# Fitting an antibody to a four-helix bundle protein

How does an antibody grip a helical surface where acidic and basic side chains lie among hydrophobic ones? It has to cover the greasy patches while leaving nearby charges with either a partner or access to water. The target here is a four-helix bundle protein from Cytophagales, possibly one domain of a longer chain, and the binder is an antibody Fv with heavy and light variable domains.

Target sequence: MDNAMEDTVNEFWVLEPGAVYEQKPNAILDKSFAFAIRIIKLHKWLHKKHIDIAPLAKQVLRSGTSIGANAEEADAAFTKKEFASKLGISLKEAKETRYWLRLLHATEYIDEAMFTSLHTDTNELMRLLIAILKTTRESLR

Starting antibody: VH: EVKLVESGGGLVKPGGSLKLSCTASGITDNTQKMSWVRQIPEKRLEWVASIFYVGTTYYPDSVKGRFTISRDNVRNILYLQMSSLRSEDTALYYCARGTAFAYWGQGTLVTVSS VL: DIVMTQAAFSNPVTLGTSASISCRSTKSLAYSPDLQGLYWYLQKPGQSPQLLIYQATNRFSGVPDRFSSSGSGTDFTLRISRVEAEDVGVYYCAQDYLLTVTFGGGTKLEIK

Folding the sequences together gives this model.
Amino acid sequence: MDNAMEDTVNEFWVLEPGAVYEQKPNAILDKSFAFAIRIIKLHKWLHKKHIDIAPLAKQVLRSGTSIGANAEEADAAFTKKEFASKLGISLKEAKETRYWLRLLHATEYIDEAMFTSLHTDTNELMRLLIAILKTTRESLR
Amino acid sequence: EVKLVESGGGLVKPGGSLKLSCTASGITDNTQKMSWVRQIPEKRLEWVASIFYVGTTYYPDSVKGRFTISRDNVRNILYLQMSSLRSEDTALYYCARGTAFAYWGQGTLVTVSS
Amino acid sequence: DIVMTQAAFSNPVTLGTSASISCRSTKSLAYSPDLQGLYWYLQKPGQSPQLLIYQATNRFSGVPDRFSSSGSGTDFTLRISRVEAEDVGVYYCAQDYLLTVTFGGGTKLEIK
């Protein structure tokens, strides 16, 4: 059985009943965009203060901004399978970004306050992506 | 060292309006999410508004349509415009910074009473 | 809405012994111990709340290692080893699932 005419990407965003969405119809898009801005500022700061780590800073910039870019591609998908595939890439990029942030912290390129702030936001994105992917994949059964 | 100082609290009648401010100093990264959290007389904490650097806002149903959060990213000032105030809005209002609410001010008291 | 439930009082503890404070949510806050939207705060008498633990397992900067948090899904516990007099206050858990934040009612830590 196939209900394909009901499989638009905009109908697959999953939020809990009673969540506040009136101002933010797509929380992952909004939050990932805000995060990308923070990553760009981190990259500028690393470039200015720690030019010696520039190759890693470039990796953080790529992975951190790719979370939202892939979520935007998922929003444009025509099928649930395409949506889940693109959003899965966002989740992989978020995991990679978390690894880079942990590494920068462990090697003292970023301090504890900067790490806690970015780490918290990265984990929030991961939780949202996992929740959306779980619901989307369950609806494909 | 991050320091948050709230101001603008006071006594107001039901149906009235009040604007709160929170000034931040010691900020090296002004892109963090900012929030207002109130403490009701029974010591319960209640989140009332959040705003992202880019201006995106979130509110619980209890204050939606009556409260407006805004921020000045250049001066590092957070605002809360409250209108149609009710007695149940009486609380100590804290400014908080970051998604984890890592930094808090000392609060400013709002009393809504006839 | 996700309701966060805490007992209003802990069992009184003797200084230097361990205390545990429980928090329960009406909905699972995550699927793994290190990726959950759960937070612990301490409000000492006359002070603003202060962050102790973010996202279930991470101690905030400057928080002594005698504070730890465990649990997952719907049940969470804050543990304080070697309780000190300065630990007196009200402990709040909170969740930030999706777009909303809700706090527990707070648990007052009492010293005998």

All structures and binding verdicts here come from computation, not measurement. Numbering runs sequentially along each chain, without a standard antibody scheme. Antibody residues are marked heavy or light, and each variant is compared with the baseline, the best design up to that point.

## 1. Light L35Q

What happens when glutamine replaces this CDR-L1 leucine?

The variant underperforms badly in silico. Light Leu35 rests against target Asn123, Met126 and Arg127, whereas with glutamine the complex cannot be modelled reliably. A polar amide is probably a poor cover for methionine and the hydrocarbon stem of arginine.

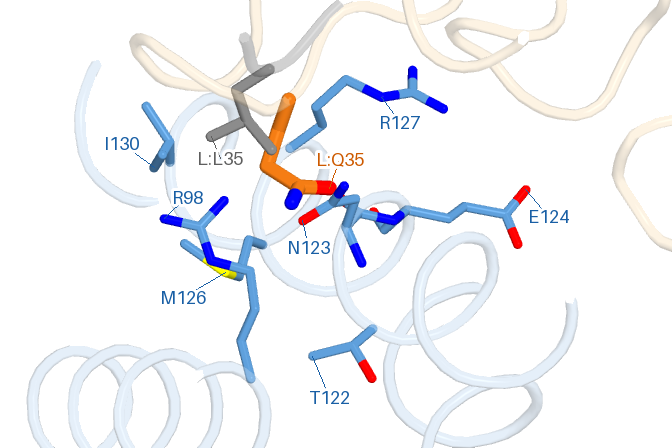
Light L35Q is overlaid on the earlier pose near target Asn123, Met126 and Arg127, with the old side chain gray, the new one orange and target residues blue. Throughout, dashed lines are the polar contacts of just the one model drawn; only those that persist from model to model count as bonds in the text.

## 2. Light Q55N

How does shortening this CDR-L2 amide by one carbon affect the design?

It yields a better predicted binder, which becomes the baseline. Light Gln55 packs against target Thr120 and Asn123, hydrogen-bonding to the backbone of the former and also to the latter. Asparagine only grazes Asn123, so the local contacts do not explain the gain. Elsewhere, heavy Lys33 forms a salt bridge with target Glu124, suggesting that the benefit may come from how the rest of the interface settles.

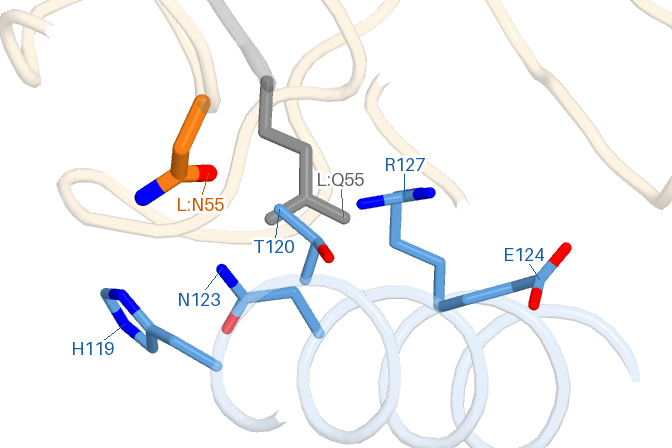
Light Q55N is shown with target Thr120, Asn123 and Glu124.

## 3. Heavy T99K

What does a lysine do at this CDR-H3 position?

It is predicted to destabilize the complex severely. Heavy Thr99 packs against target Thr120 and Glu124 and hydrogen-bonds to Asp121. Those acids might seem to invite a positive charge, but the lysine variant has no trustworthy pose. Its long side chain may not fit where threonine does.

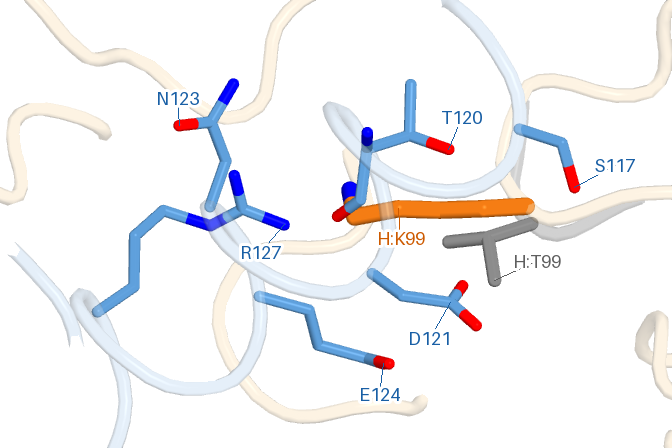
Heavy T99K is overlaid on the earlier pose near target Thr120, Asp121 and Glu124.

## 4. Light Y97E

What follows from trading a CDR-L3 aromatic ring for an acid?

This variant outperforms the baseline in silico and replaces it, keeping light Q55N. Light Tyr97 by now only brushes target Glu16, and glutamate makes no lasting contact, while light Tyr39 gains packing against target Thr120. The ring appears dispensable, and any benefit from the acid is probably indirect.

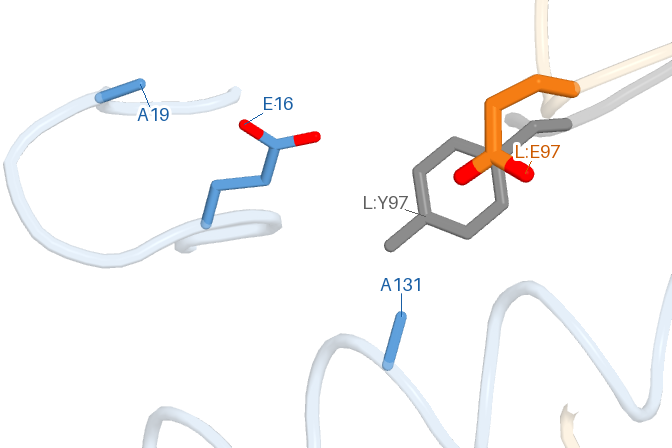
Light Y97E is shown with target Glu16, Ala19 and Ala131.

## 5. Light L35W

How does tryptophan compare with leucine in CDR-L1?

It makes a far poorer predicted binder. The packing of light Leu35 on target Asn123, Met126 and Arg127 gives way to a complex with no dependable pose. Hydrophobicity alone seems insufficient, and the large, rigid ring may be the wrong shape for this patch.

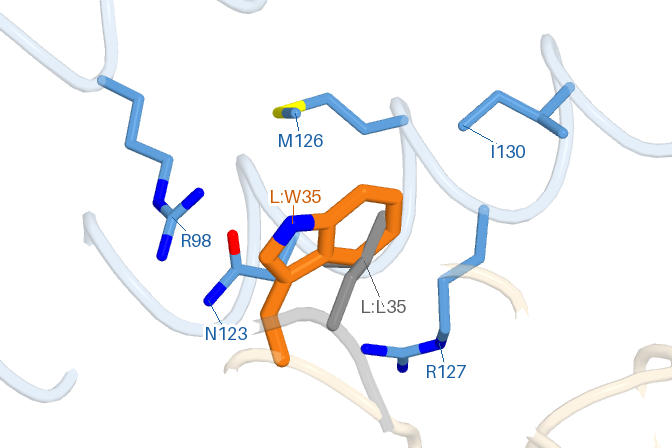
Light L35W is shown with target Asn123, Met126 and Arg127.

## 6. Heavy T99I

What if the CDR-H3 threonine becomes isoleucine, which is also branched?

The variant underperforms in silico. Heavy Ile99 packs against target Thr120, Asp121 and Glu124, but has no hydroxyl to keep the hydrogen bond to Asp121. Packing gained elsewhere, including heavy Tyr58 on target Lys31, does not compensate. Together with the lysine result, this suggests that the acidic patch suits a compact hydrogen-bond donor.

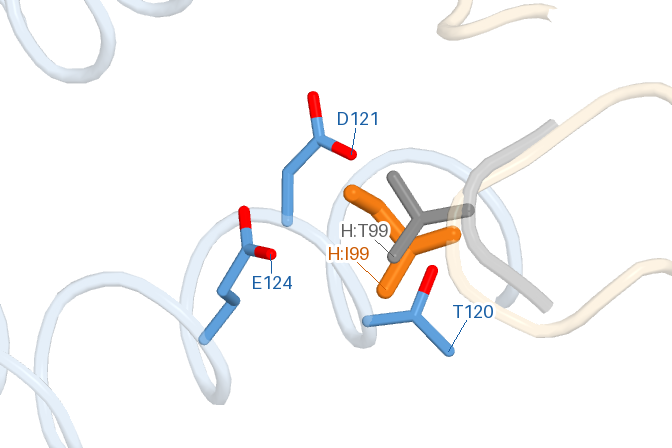
Heavy T99I is shown with target Thr120, Asp121 and Glu124.

## 7. Heavy D29V

What is the effect of valine in place of this CDR-H1 aspartate?

The model predicts a sharply destabilized complex. Heavy Asp29 forms a salt bridge with target Arg38, while valine finds no steady partner. Neighboring heavy Thr31 also loses its hold on target Arg38 and Lys41. New packing appears in CDR-H2 and CDR-H3, but it apparently cannot replace the charge pair.

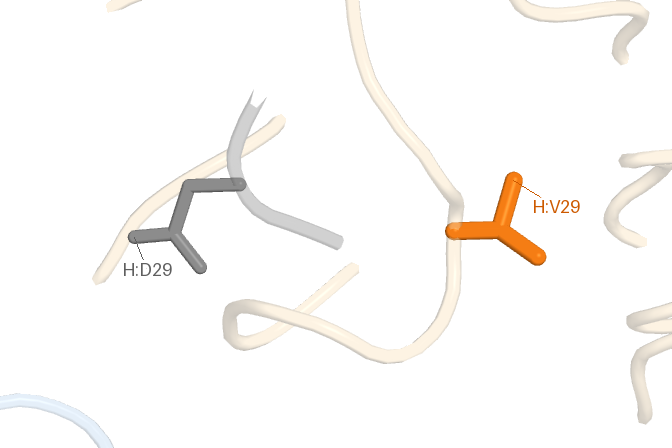
Heavy D29V is shown with the old binder overlaid on the new pose and no target residue near enough to draw.

## 8. Light L35D

How does aspartate fare in place of the CDR-L1 leucine?

It falls far below the baseline in silico. Light Asp35 touches and hydrogen-bonds to target Asn123, but gives up leucine's contacts with Met126 and Arg127, forming no salt bridge with that arginine. The pose shifts, and light Lys27 loses its salt bridge to target Glu16. With the glutamine and tryptophan results, this points to a need for a medium-sized aliphatic side chain.

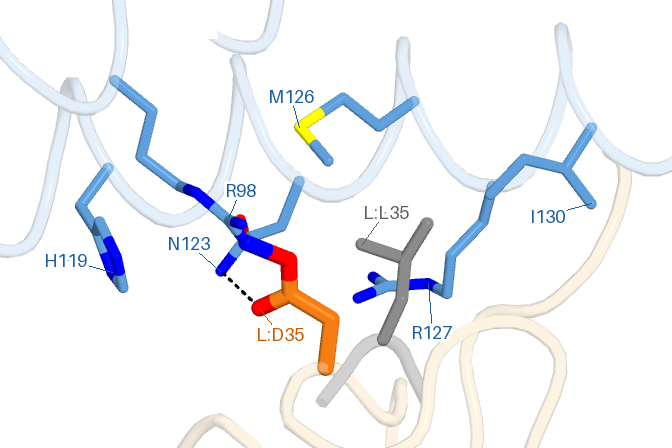
Light L35D is shown with target Asn123, Met126 and Arg127.

## 9. Heavy D29N

What happens when the CDR-H1 aspartate keeps its shape but loses its charge?

The result is a much poorer predicted binder. Heavy Asn29 has no persistent contact to replace the salt bridge with target Arg38, and the antibody shifts on the target. Since both valine and the similarly shaped asparagine fare badly, the negative charge is probably what matters.

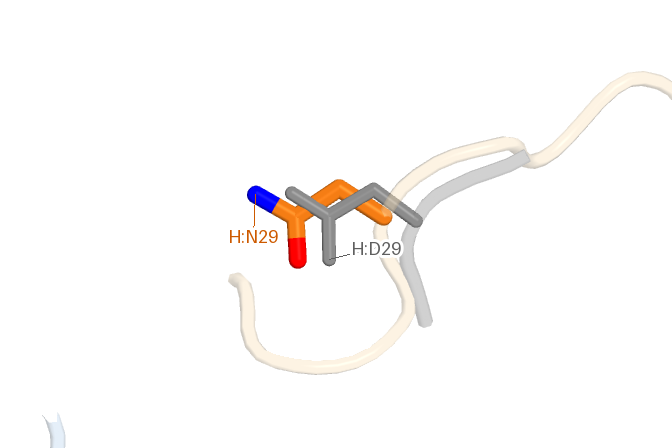
Heavy D29N appears with the old binder laid onto the new pose and no target residue close enough to draw.

## 10. Light N55T

How does threonine compare with the asparagine now in CDR-L2?

The mutation is predicted to destabilize the complex. Light Thr55 packs against target Asn123, which asparagine hardly reaches. Heavy Tyr53 also gains a hydrogen bond to target Lys41, and the backbone of light Leu35 gains one to target Arg127. These additions leave the poorer outcome unexplained, and they show why tallying contacts can mislead.

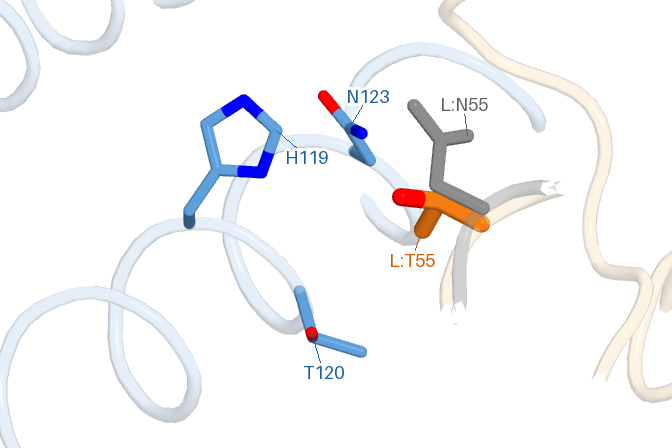
Light N55T is shown with target His119, Thr120 and Asn123.

## 11. Light Y54R

What does arginine do in place of this framework tyrosine?

It underperforms by a wide margin in silico. Light Tyr54 lies against target Thr116 and His119 and hydrogen-bonds to the histidine. Arginine holds no steady contact, the pose moves, and heavy Ala100 loses its packing on target Thr120. Tyrosine probably suits this spot because it offers a flat surface and a firmly positioned hydroxyl, which a flexible cation cannot reproduce.

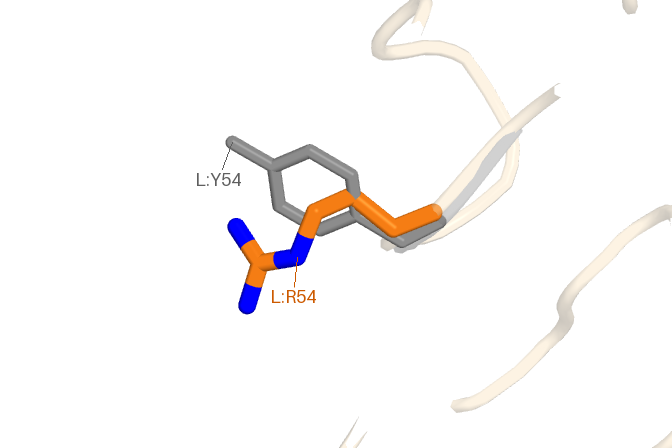
Light Y54R is shown with the old binder overlaid on the new pose and no target residue within drawing range.

## 12. Light S61N

How does the design respond when this CDR-L2 serine becomes asparagine?

Predicted binding is essentially unchanged, so the baseline keeps serine. Both residues pack against target Glu112, suggesting that this position has room for either small polar side chain.

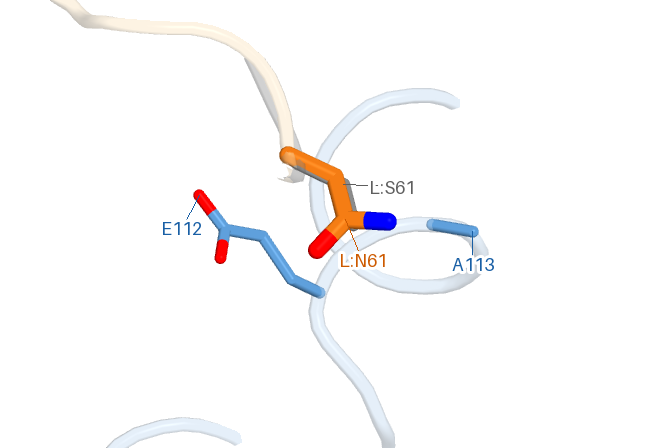
Light S61N is shown with target Glu112 and Ala113.

## 13. Light N55S

What does serine do in place of the CDR-L2 asparagine?

It gives a poorer predicted binder. Light Ser55 turns asparagine's faint contact with target Asn123 into a hydrogen bond, and heavy Gln32 gains packing on target Ser117. Glutamine, threonine and serine all engage Asn123 more than asparagine does, yet each loses its comparison with it. Close contact here seems unrewarded, though the reason remains unclear.

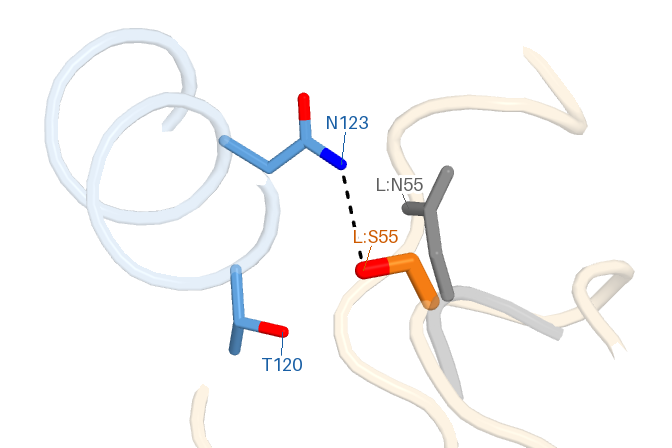
Light N55S is shown with target Thr120 and Asn123.

## 14. Light F60Y

What comes of adding a hydroxyl to this CDR-L2 ring?

The variant performs about level with the baseline in silico, and phenylalanine stays. Either ring packs against target Thr116, and the hydroxyl finds no hydrogen-bond partner on the target. Light Leu99 gains contact with target Leu15, to no evident effect.

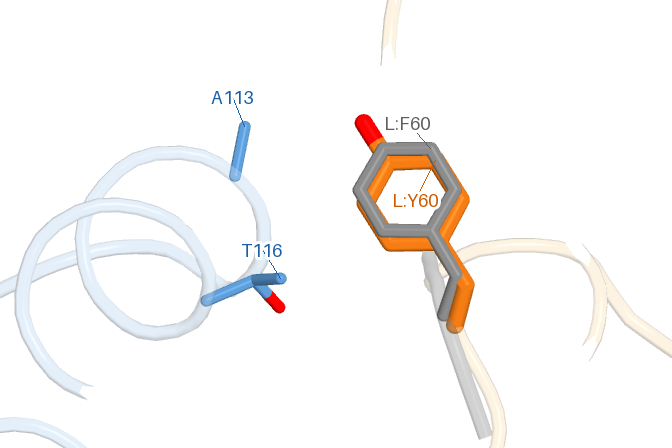
Light F60Y is shown with target Ala113 and Thr116.

## 15. Heavy V54R

What happens when arginine replaces this CDR-H2 valine?

It is predicted to stabilize the complex greatly, and it is carried forward. Heavy Val54 packs against target Phe33 and Ala34. Arginine keeps the Phe33 contact, packs on target Asp30 and hydrogen-bonds to that aspartate through its own backbone. No salt bridge appears between them, so the gain may reflect a better-seated loop more than direct charge pairing.

Heavy Thr31 meanwhile leaves target Arg38 and Lys41 for Ala34 and Ile37, and heavy Asp29 adds packing to its salt bridge with Arg38.

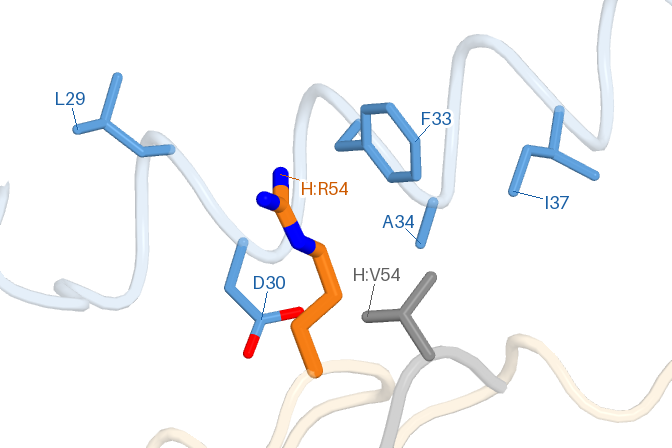
Heavy V54R is shown with target Asp30, Phe33, Ala34 and Ile37.

## The resulting design

The best design overall combines light Q55N/Y97E with heavy V54R. It far outperforms the starting antibody in silico, and its interface is modelled with confidence.

Final antibody: VH: EVKLVESGGGLVKPGGSLKLSCTASGITDNTQKMSWVRQIPEKRLEWVASIFYRGTTYYPDSVKGRFTISRDNVRNILYLQMSSLRSEDTALYYCARGTAFAYWGQGTLVTVSS VL: DIVMTQAAFSNPVTLGTSASISCRSTKSLAYSPDLQGLYWYLQKPGQSPQLLIYNATNRFSGVPDRFSSSGSGTDFTLRISRVEAEDVGVYYCAQDELLTVTFGGGTKLEIK

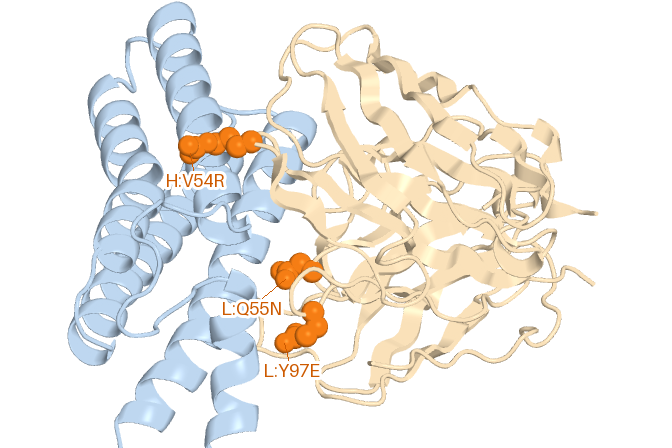
The final complex is shown with the target pale blue, the binder pale orange and the side chains that differ from the start as orange spheres.

## What this target asks of a binder

Along the target helix bearing Asp30 and Arg38, the predictions favor an acid at heavy 29 to pair with the arginine. They also favor arginine over valine at heavy 54, where it lies against target Asp30 and Phe33. In the final model, the CDR-H2 backbone and heavy Thr56 supply hydrogen bonds to that aspartate.

Along the target stretch from Thr116 to Arg127, they favor tyrosine at light 54 against His119, a compact hydroxyl-bearing residue at heavy 99 for Asp121, and leucine at light 35 over Met126 and Arg127. Asparagine at light 55 and glutamate at light 97 are preferred despite little or no direct contact, while light 60 and 61 tolerate the conservative changes tried.

The predictions argue against neutralizing heavy Asp29, making light 35 polar or bulky, and putting a long cation at heavy 99 or light 54. A nearby opposite charge or an extra hydrogen bond is not enough to recommend a mutation, especially if it costs packing that already fits.